The target was an anti-sigma factor antagonist from Bacillota, possibly a single domain of the full protein.

Target sequence: MSFQIEKFIEDKKVRIVPVGDLDIVNSKGFKDEVLKLMDENQEILIDGEKLDYMDSTGLGVLISLYKKAKSTNSKLRLTKLKPNIYKLLDITGLNNVFEII

The binder was a nanobody, numbered here sequentially along its chain.

Starting sequence: EVQLQASGGGLVQAGGSLRLSCAASGRTFSSFTDAWFRQAPGKEREFVTAIIGSDGRTSYTDSVKGRFTISRDNAKNTVYLEMNSLKPEDTAVYYCATVNFALAPGQIEADPFLYWGQGTQVTVSS

The predicted pose of the binder on its target:
Amino acid sequence: MSFQIEKFIEDKKVRIVPVGDLDIVNSKGFKDEVLKLMDENQEILIDGEKLDYMDSTGLGVLISLYKKAKSTNSKLRLTKLKPNIYKLLDITGLNNVFEII
Amino acid sequence: EVQLQASGGGLVQAGGSLRLSCAASGRTFSSFTDAWFRQAPGKEREFVTAIIGSDGRTSYTDSVKGRFTISRDNAKNTVYLEMNSLKPEDTAVYYCATVNFALAPGQIEADPFLYWGQGTQVTVSS
């Protein structure tokens, strides 16, 4: 399998590590998994260290997660984004929407 | 920040026509996906049509094909929905929405749209 989701849960804080490419093939599965974790009103950290690629489908997923976090007053943060991912967020203006630490 | 203002709704007889406008501010030109959604009372918001990316490819839900036309005037930063042959089933609040990148064609859903207008009511009487 080329795409995996690593999860580290402690004290209602979740660090989520997508591994591989976030594209049309796996974006729905990633979205559904993270939404389930967010239902517990947790702090969610998406760690991009192993995220190699993301397309517009992946961007749409991140926006959906952002909207969910706002609606449940949850904390959603991104970290360790590779340069190509950060550039994608920058050119779409999403670096001003997401909290990136 | 991108802001959207929808207008042009109203009351119209079946068979009539309306033109909706969605003026955008805070963006410079069309690398965006612009879409119209609608929501009838008691129903979920549904996709109507979109104009996608800088090349202006269009998508329509089946129930409006041939009757509705989406267009975009980049110089005026405005998206239009021309609605012809209106039916009572078209009665809804119409919302414009946008996001700063081209969405994949196929089933276009509301989730990936970051910016939304306030909606404009369209009522089609029999």
């Amino acid at each position: 399998m080329s795409f995996q989701i690593e999860k580290f849960i402690e004290d209602k804080k979740v660090r989520i590590v997508p591994v591989g490419d976030l594209d049309i093939v796996n974006s729905k599965g990633f979205k559904d998994e993270v939404l389930k974790l967010m239902d517990e009103n947790q702090e969610i950290l998406i760690d991009g260290e192993k995220l190699d690629y993301m397309d517009s489908t992946g961007l749409g997923v991140l926006i959906s997660l952002y909207k969910k976090a706002k609606s449940t007053n949850s904390k959603l943060r991104l970290t360790k984004l590779k340069p190509n991912i950060y550039k994608l967020l920058d050119i779409t203006g999403l670096n001003n929407v997401f909290e990136i630490i | 920040e991108v802001q959207l203002q929808a207008s042009g709704g109203g009351l119209v007889q079946a068979g009539g026509s309306l033109r909706l406008s969605c003026a955008a501010s805070g963006r410079t030109f069309s690398s965006f996906t612009d879409a119209w959604f609608r929501q009838a009372p008691g129903k979920e918001r549904e996709f109507v049509t979109a104009i996608i990316g800088s090349d202006g490819r269009t998508s329509y839900t089946d129930s409006v094909k041939g009757r509705f036309t989406i267009s975009r005037d980049n110089a005026k930063n405005t998206v239009y929905l021309e609605m012809n042959s209106l039916k009572p089933e078209d009665t809804a609040v119409y919302y414009c929405a946008t996001v700063n990148f081209a969405l994949a064609p196929g089933q276009i859903e509301a989730d990936p749209f970051l910016y939304w207008g306030q909606g404009t009511q369209v009522t089609v009487s029999s």

The site was mostly helical. It combined hydrophobic target residues (L59, I63, Y66, V97) with small ones (S56, G60, T92) and the lysines K31 and K67. The nanobody approached through CDR3, with F101, P112 and L114 packed against the target and D111 in a salt bridge with target K31.

All structures and outcomes were computed rather than measured, so each statement about binding is a prediction from a modeled interface. Every design was made from, and compared with, the best one so far, called the parent sequence.

## Design 1: F101S

F101S, in CDR3, was predicted to impair binding. The phenylalanine had rested on target S56, L59, I63 and T92, whereas the serine variant could not be placed reliably. A small polar side chain probably left this largely nonpolar patch uncovered.

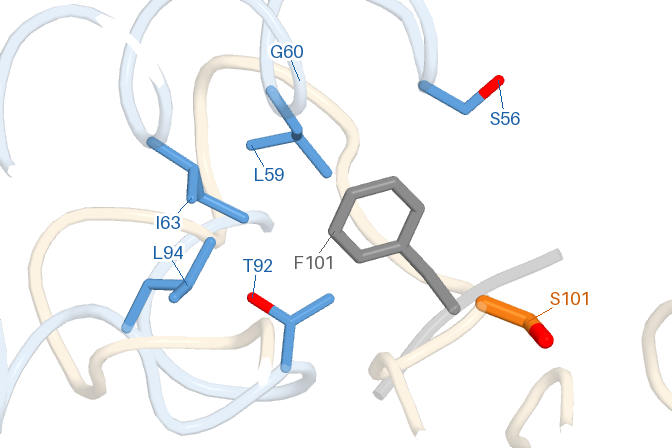
F101S laid onto the parent's pose, with the old side chain in gray, the new one in orange, and target residues including L59, I63 and T92 in blue. Only one of the repeated predictions is pictured each time, with dashes for its possible hydrogen bonds; a bond that most other predictions lack is treated as absent in the text.

## Design 2: F113Y

F113Y, also in CDR3, left predicted binding about the same. Both residues hydrogen-bonded to target K67 through their backbone, which an added ring hydroxyl need not disturb. Binder L114 lost its contact with target V97, and the parent sequence was kept.

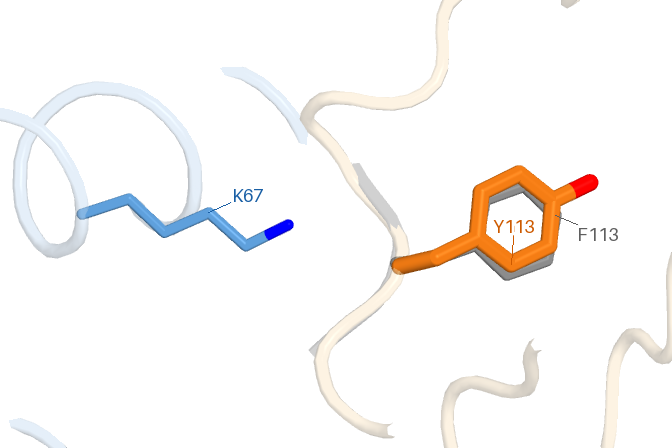
F113Y beside target K67.

## Design 3: F101N

The substitution F101N was predicted to impair binding severely. No dependable pose emerged to replace the ring's packing on target S56, L59, I63 and T92. Asparagine is larger than serine, but its amide needs hydrogen-bond partners that leucine and isoleucine side chains cannot supply.

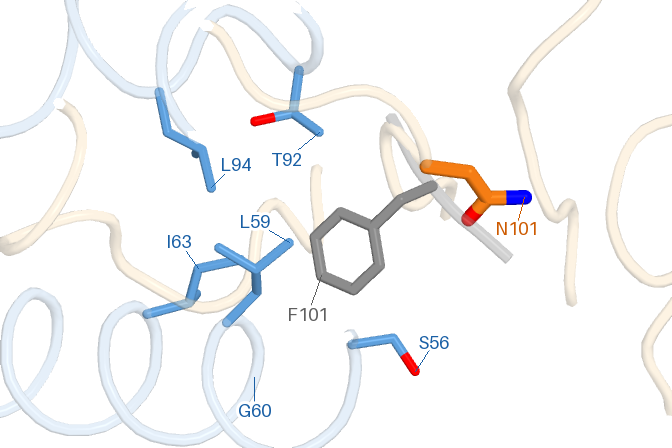
F101N laid onto the parent's pose near target L59, I63 and T92.

## Design 4: P112Y

P112Y, in CDR3, was predicted to improve binding greatly. Like the proline, the tyrosine packed on target G60. Elsewhere, binder Q107 gained packing on target I24, while the backbone of binder D111 lost its hydrogen bond to target K67.

Glycine leaves an open spot on a helix, which a flat ring may cover more fully than proline can. Removing proline may also have let the loop settle differently. This design became the parent sequence.

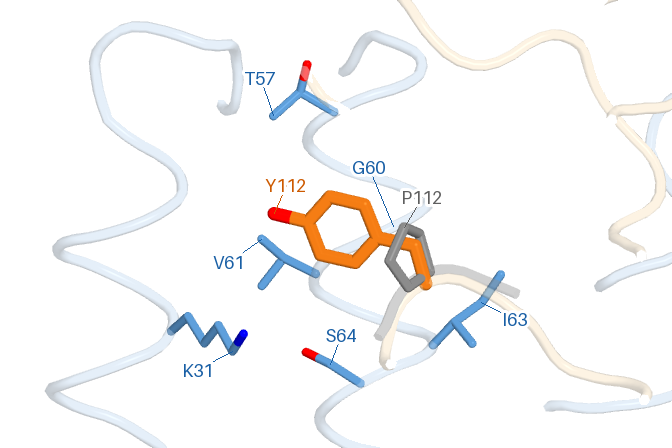
P112Y with target G60, V61 and S64.

## Design 5: Q107W and D111Q

Together, the CDR3 substitutions Q107W and D111Q were predicted to impair binding sharply. In the parent, Q107 had touched target I24, and D111 had paired with target K31 and packed on S64. The variant had no trustworthy pose. Loss of the negative charge or crowding by tryptophan could have been responsible, and the design did not separate them.

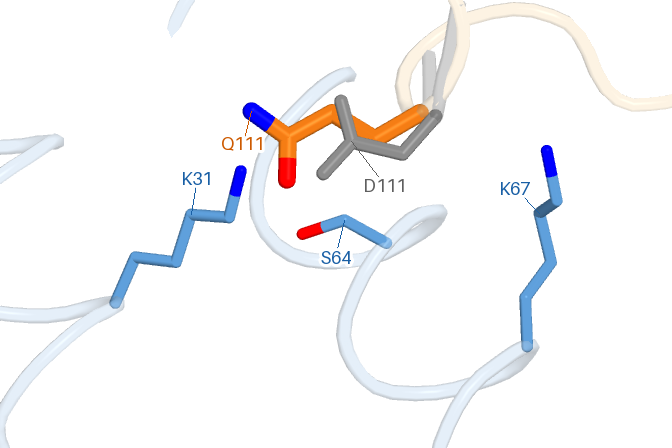
D111Q laid onto the parent's pose near target K31, S64 and K67.

## Design 6: Y115N

Y115N, at the end of CDR3, was predicted to impair binding. Neither residue contacted the target consistently, and neighboring L114 even gained packing on target K67. The contacts did not explain the result, though the tyrosine may have supported the loop's shape.

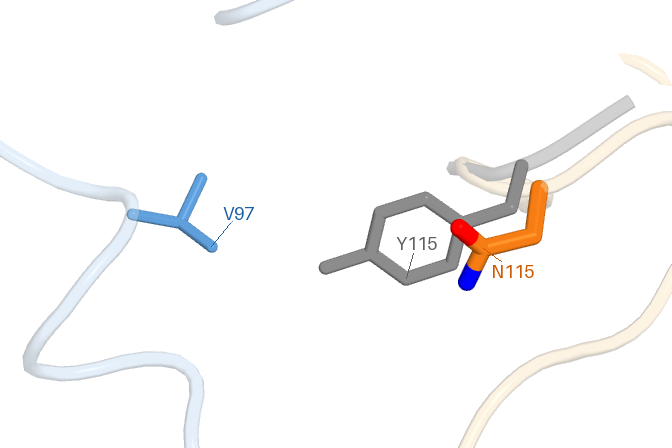
Y115N with target V97.

## Design 7: L114N and Y115D

Combining L114N with Y115D was predicted to impair binding greatly. L114 had lain against target I63, Y66 and V97, while Y115 had no stable target contact. With both replaced, the pose became uncertain. Asparagine would suit that hydrophobic patch poorly, but replacing Y115 alone had already been unfavorable, so either substitution could have contributed.

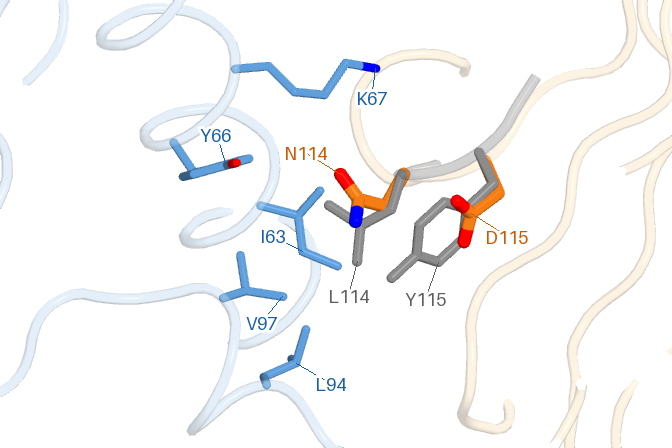
L114N and Y115D with target I63, Y66 and V97.

## Design 8: F29T and A102N

F29T in CDR1 and A102N in CDR3 made little difference to predicted binding. F29 had packed on target T92 and G93, whereas threonine only grazed I91. A102 had just brushed target S56, and N102 hydrogen-bonded to it through its backbone. Either a loss and a gain offset each other or neither mattered much. The parent sequence stayed.

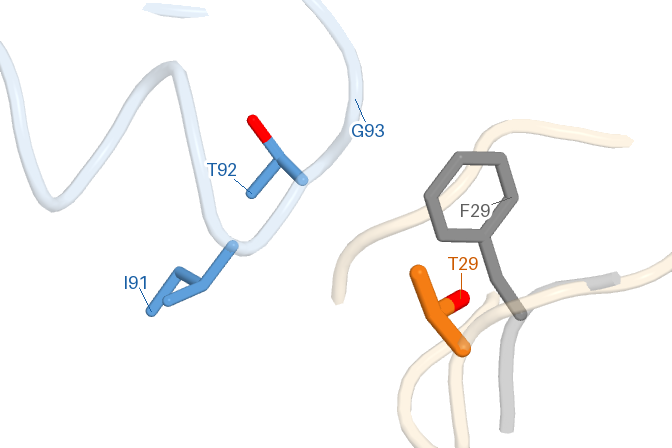
F29T near target I91, T92 and G93.

## Design 9: F29Y and S31D

With F29Y and S31D, both in CDR1, predicted binding was essentially unchanged. Tyrosine kept the packing on target T92 and G93 and extended it to I91. Binder position 31 made no lasting contact as either serine or aspartate.

Binder Q107 moved from target I24 to T57, packing on it and hydrogen-bonding to its backbone, while binder D111 lost its packing on target S64. The rearrangement brought no net advantage and was not carried forward.

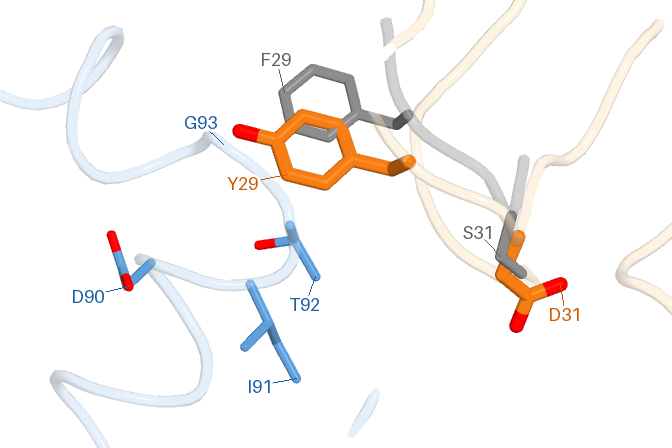
F29Y and S31D with target D90, I91, T92 and G93.

## Design 10: F101L

F101L was predicted to impair binding. In this parent, phenylalanine reached target S56, L59, I63, T92 and L94, but leucine retained only L59 and T92. Hydrophobic character apparently sufficed to preserve a pose, while covering the whole patch seemed to need the broader ring.

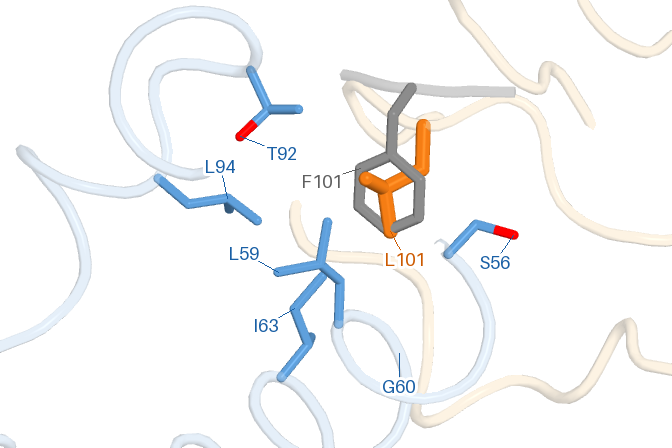
F101L among target S56, L59, I63, T92 and L94.

## Design 11: F101R and L103I

The CDR3 pair F101R and L103I was predicted to impair binding strongly. F101 had covered the patch around target L59 and I63, while L103 had only skimmed target S56. The variant could not be positioned with confidence. A charge on that nonpolar surface was the likelier cause, given the other results at 101, although L103I was not tested alone.

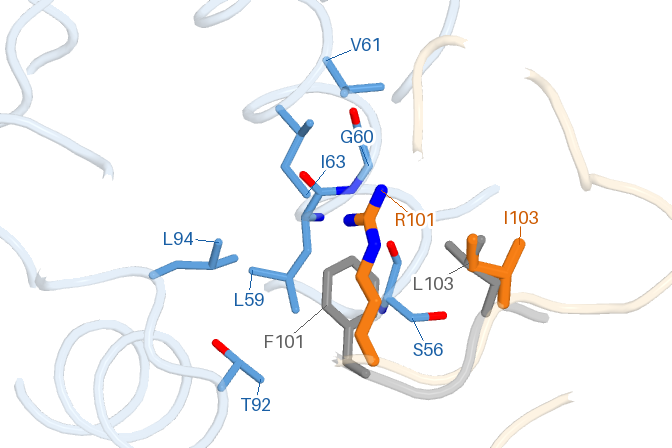
F101R and L103I laid onto the parent's pose near target S56, L59, I63 and T92.

## Design 12: F113W

F113W was predicted to impair binding by a wide margin. The backbone hydrogen bond to target K67 survived. Binder F29 gained packing on target I91, and binder F101 on target G60. Binder Q107 exchanged its packing on target I24 for a hydrogen bond to the T57 backbone.

These contacts did not account for so large a decline. Since tyrosine had been tolerated here in the starting design, the bulkier indole may have strained the loop.

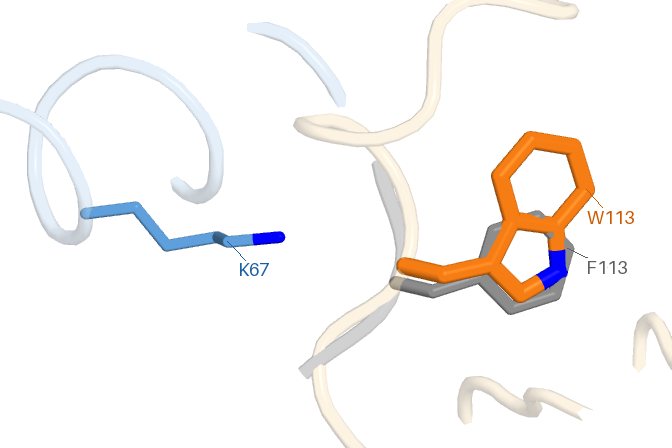
F113W beside target K67.

## Design 13: D111G and F113R

For D111G with F113R, the prediction was greatly impaired binding. The parent's D111 had engaged target K31 and S64, and the F113 backbone had bonded to target K67, but the variant yielded no credible pose. Glycine removed the acid and may have loosened the loop, while arginine added positive charge near a target lysine. Their separate effects remained unknown.

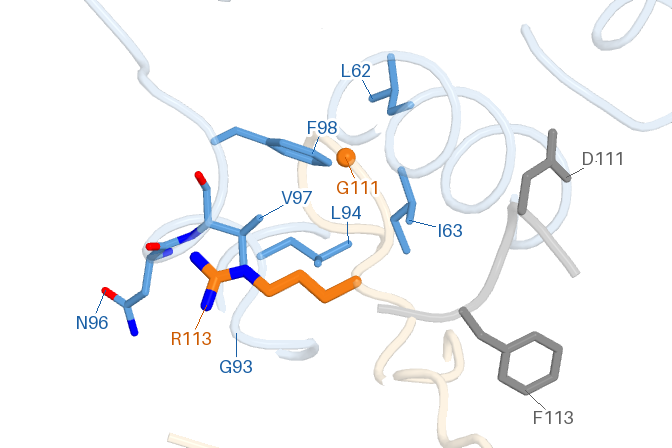
D111G and F113R laid onto the parent's pose, with target I63, L94 and V97 among the residues drawn.

## Design 14: D111W

D111W was predicted to impair binding severely. Aspartate had formed a salt bridge with target K31 and packed on S64. Tryptophan instead packed on target K31, G60 and V61, with a backbone hydrogen bond to S64. Binder Y112 gained contact with target T57, but binder A110 lost its backbone bond to target K67.

The wider packing apparently could not replace the charge pair and the lost hydrogen bond. This single substitution supported the idea that losing the aspartate had also contributed in designs 5 and 13.

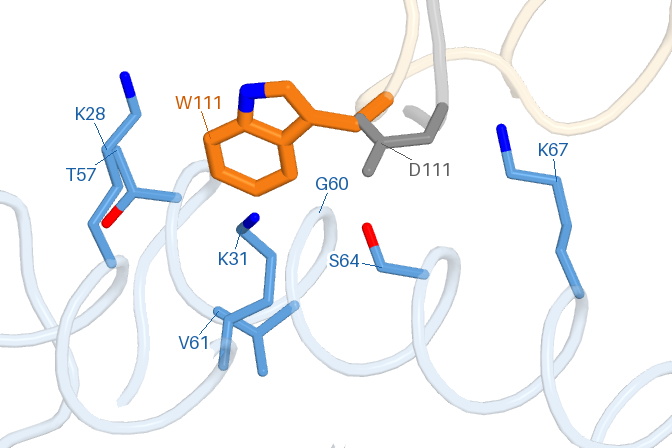
D111W with target K31, G60, V61, S64 and K67.

## Design 15: F32Y and F113L

F32Y in CDR1, together with F113L in CDR3, was predicted to improve binding. Binder position 32 had no steady hold on the target before or after, and L113 kept the backbone hydrogen bond to target K67, so the contacts offered no explanation. A smaller side chain at 113 may have eased the loop's fit, or the new tyrosine may have helped indirectly. Neither was tested alone, and both entered the parent sequence.

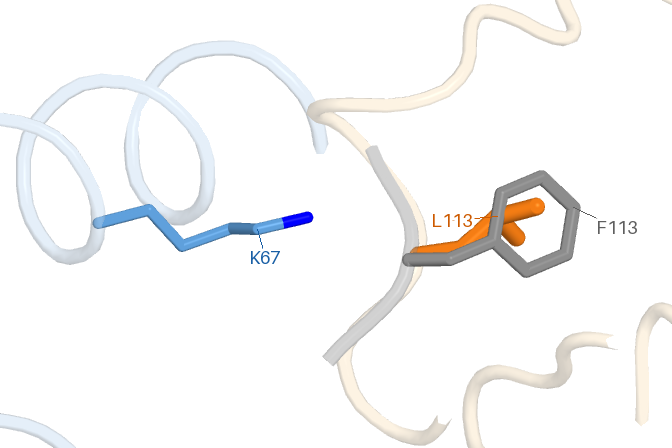
F113L beside target K67.

## Design 16: F101W and L114F

F101W with L114F was predicted to impair binding greatly. F101 had fitted against target S56, L59, I63 and T92, and L114 against I63, Y66 and V97. Enlarging both left no reliable pose. Because they shared target I63, the larger side chains may have crowded the site, though either alone might have been too big.

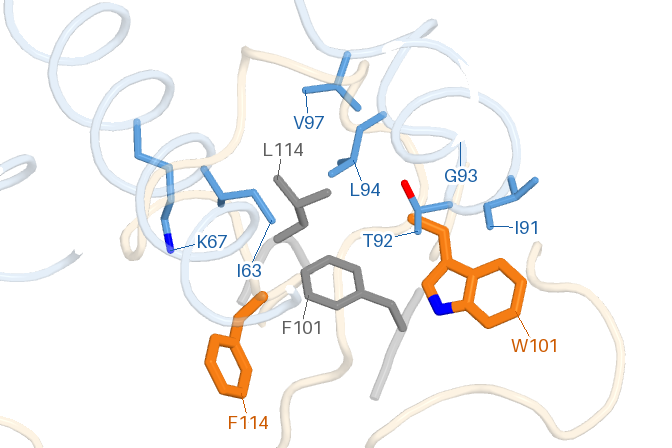
F101W and L114F laid onto the parent's pose near target I63, T92 and V97.

## The final design

Design 15 was the best overall. It carried F32Y, P112Y and F113L, had a confidently modeled interface, and was predicted to bind far better than the starting nanobody.

Final sequence: EVQLQASGGGLVQAGGSLRLSCAASGRTFSSYTDAWFRQAPGKEREFVTAIIGSDGRTSYTDSVKGRFTISRDNAKNTVYLEMNSLKPEDTAVYYCATVNFALAPGQIEADYLLYWGQGTQVTVSS

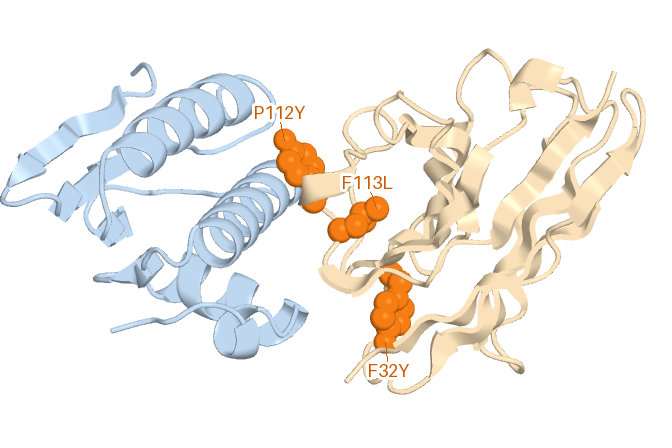
The final complex, with the target in pale blue, the binder in pale orange, and the side chains changed by F32Y, P112Y and F113L as orange spheres.

## What the predictions favored

The predictions favored a CDR3 that covered the target's helical surface with well-sized hydrophobic side chains. At binder 101, phenylalanine suited the patch around target L59, I63 and T92 better than any replacement tried. Leucine at 114 covered target I63, Y66 and V97, although it was only ever changed alongside another residue. Tyrosine at 112 gave the largest predicted gain, and in the final model it lay across target G60, V61 and S64.

Polar contacts bordered this packing. Aspartate was favored at binder 111, opposite target K31, which also formed a salt bridge with binder E109 in the final model. The backbones of binder 110 and 113 hydrogen-bonded to target K67. Position 113 accommodated phenylalanine, tyrosine or leucine, the last favored in combination with F32Y. Binder 29, at the edge near target T92 and G93, appeared more permissive.

The predictions argued against polar or smaller residues at 101, removing the acid at 111, tryptophan at 113, enlarging 101 and 114 together, and replacing Y115 with a small polar residue. Extra contacts alone did not ensure better predicted binding, and residues without a steady target contact could still matter.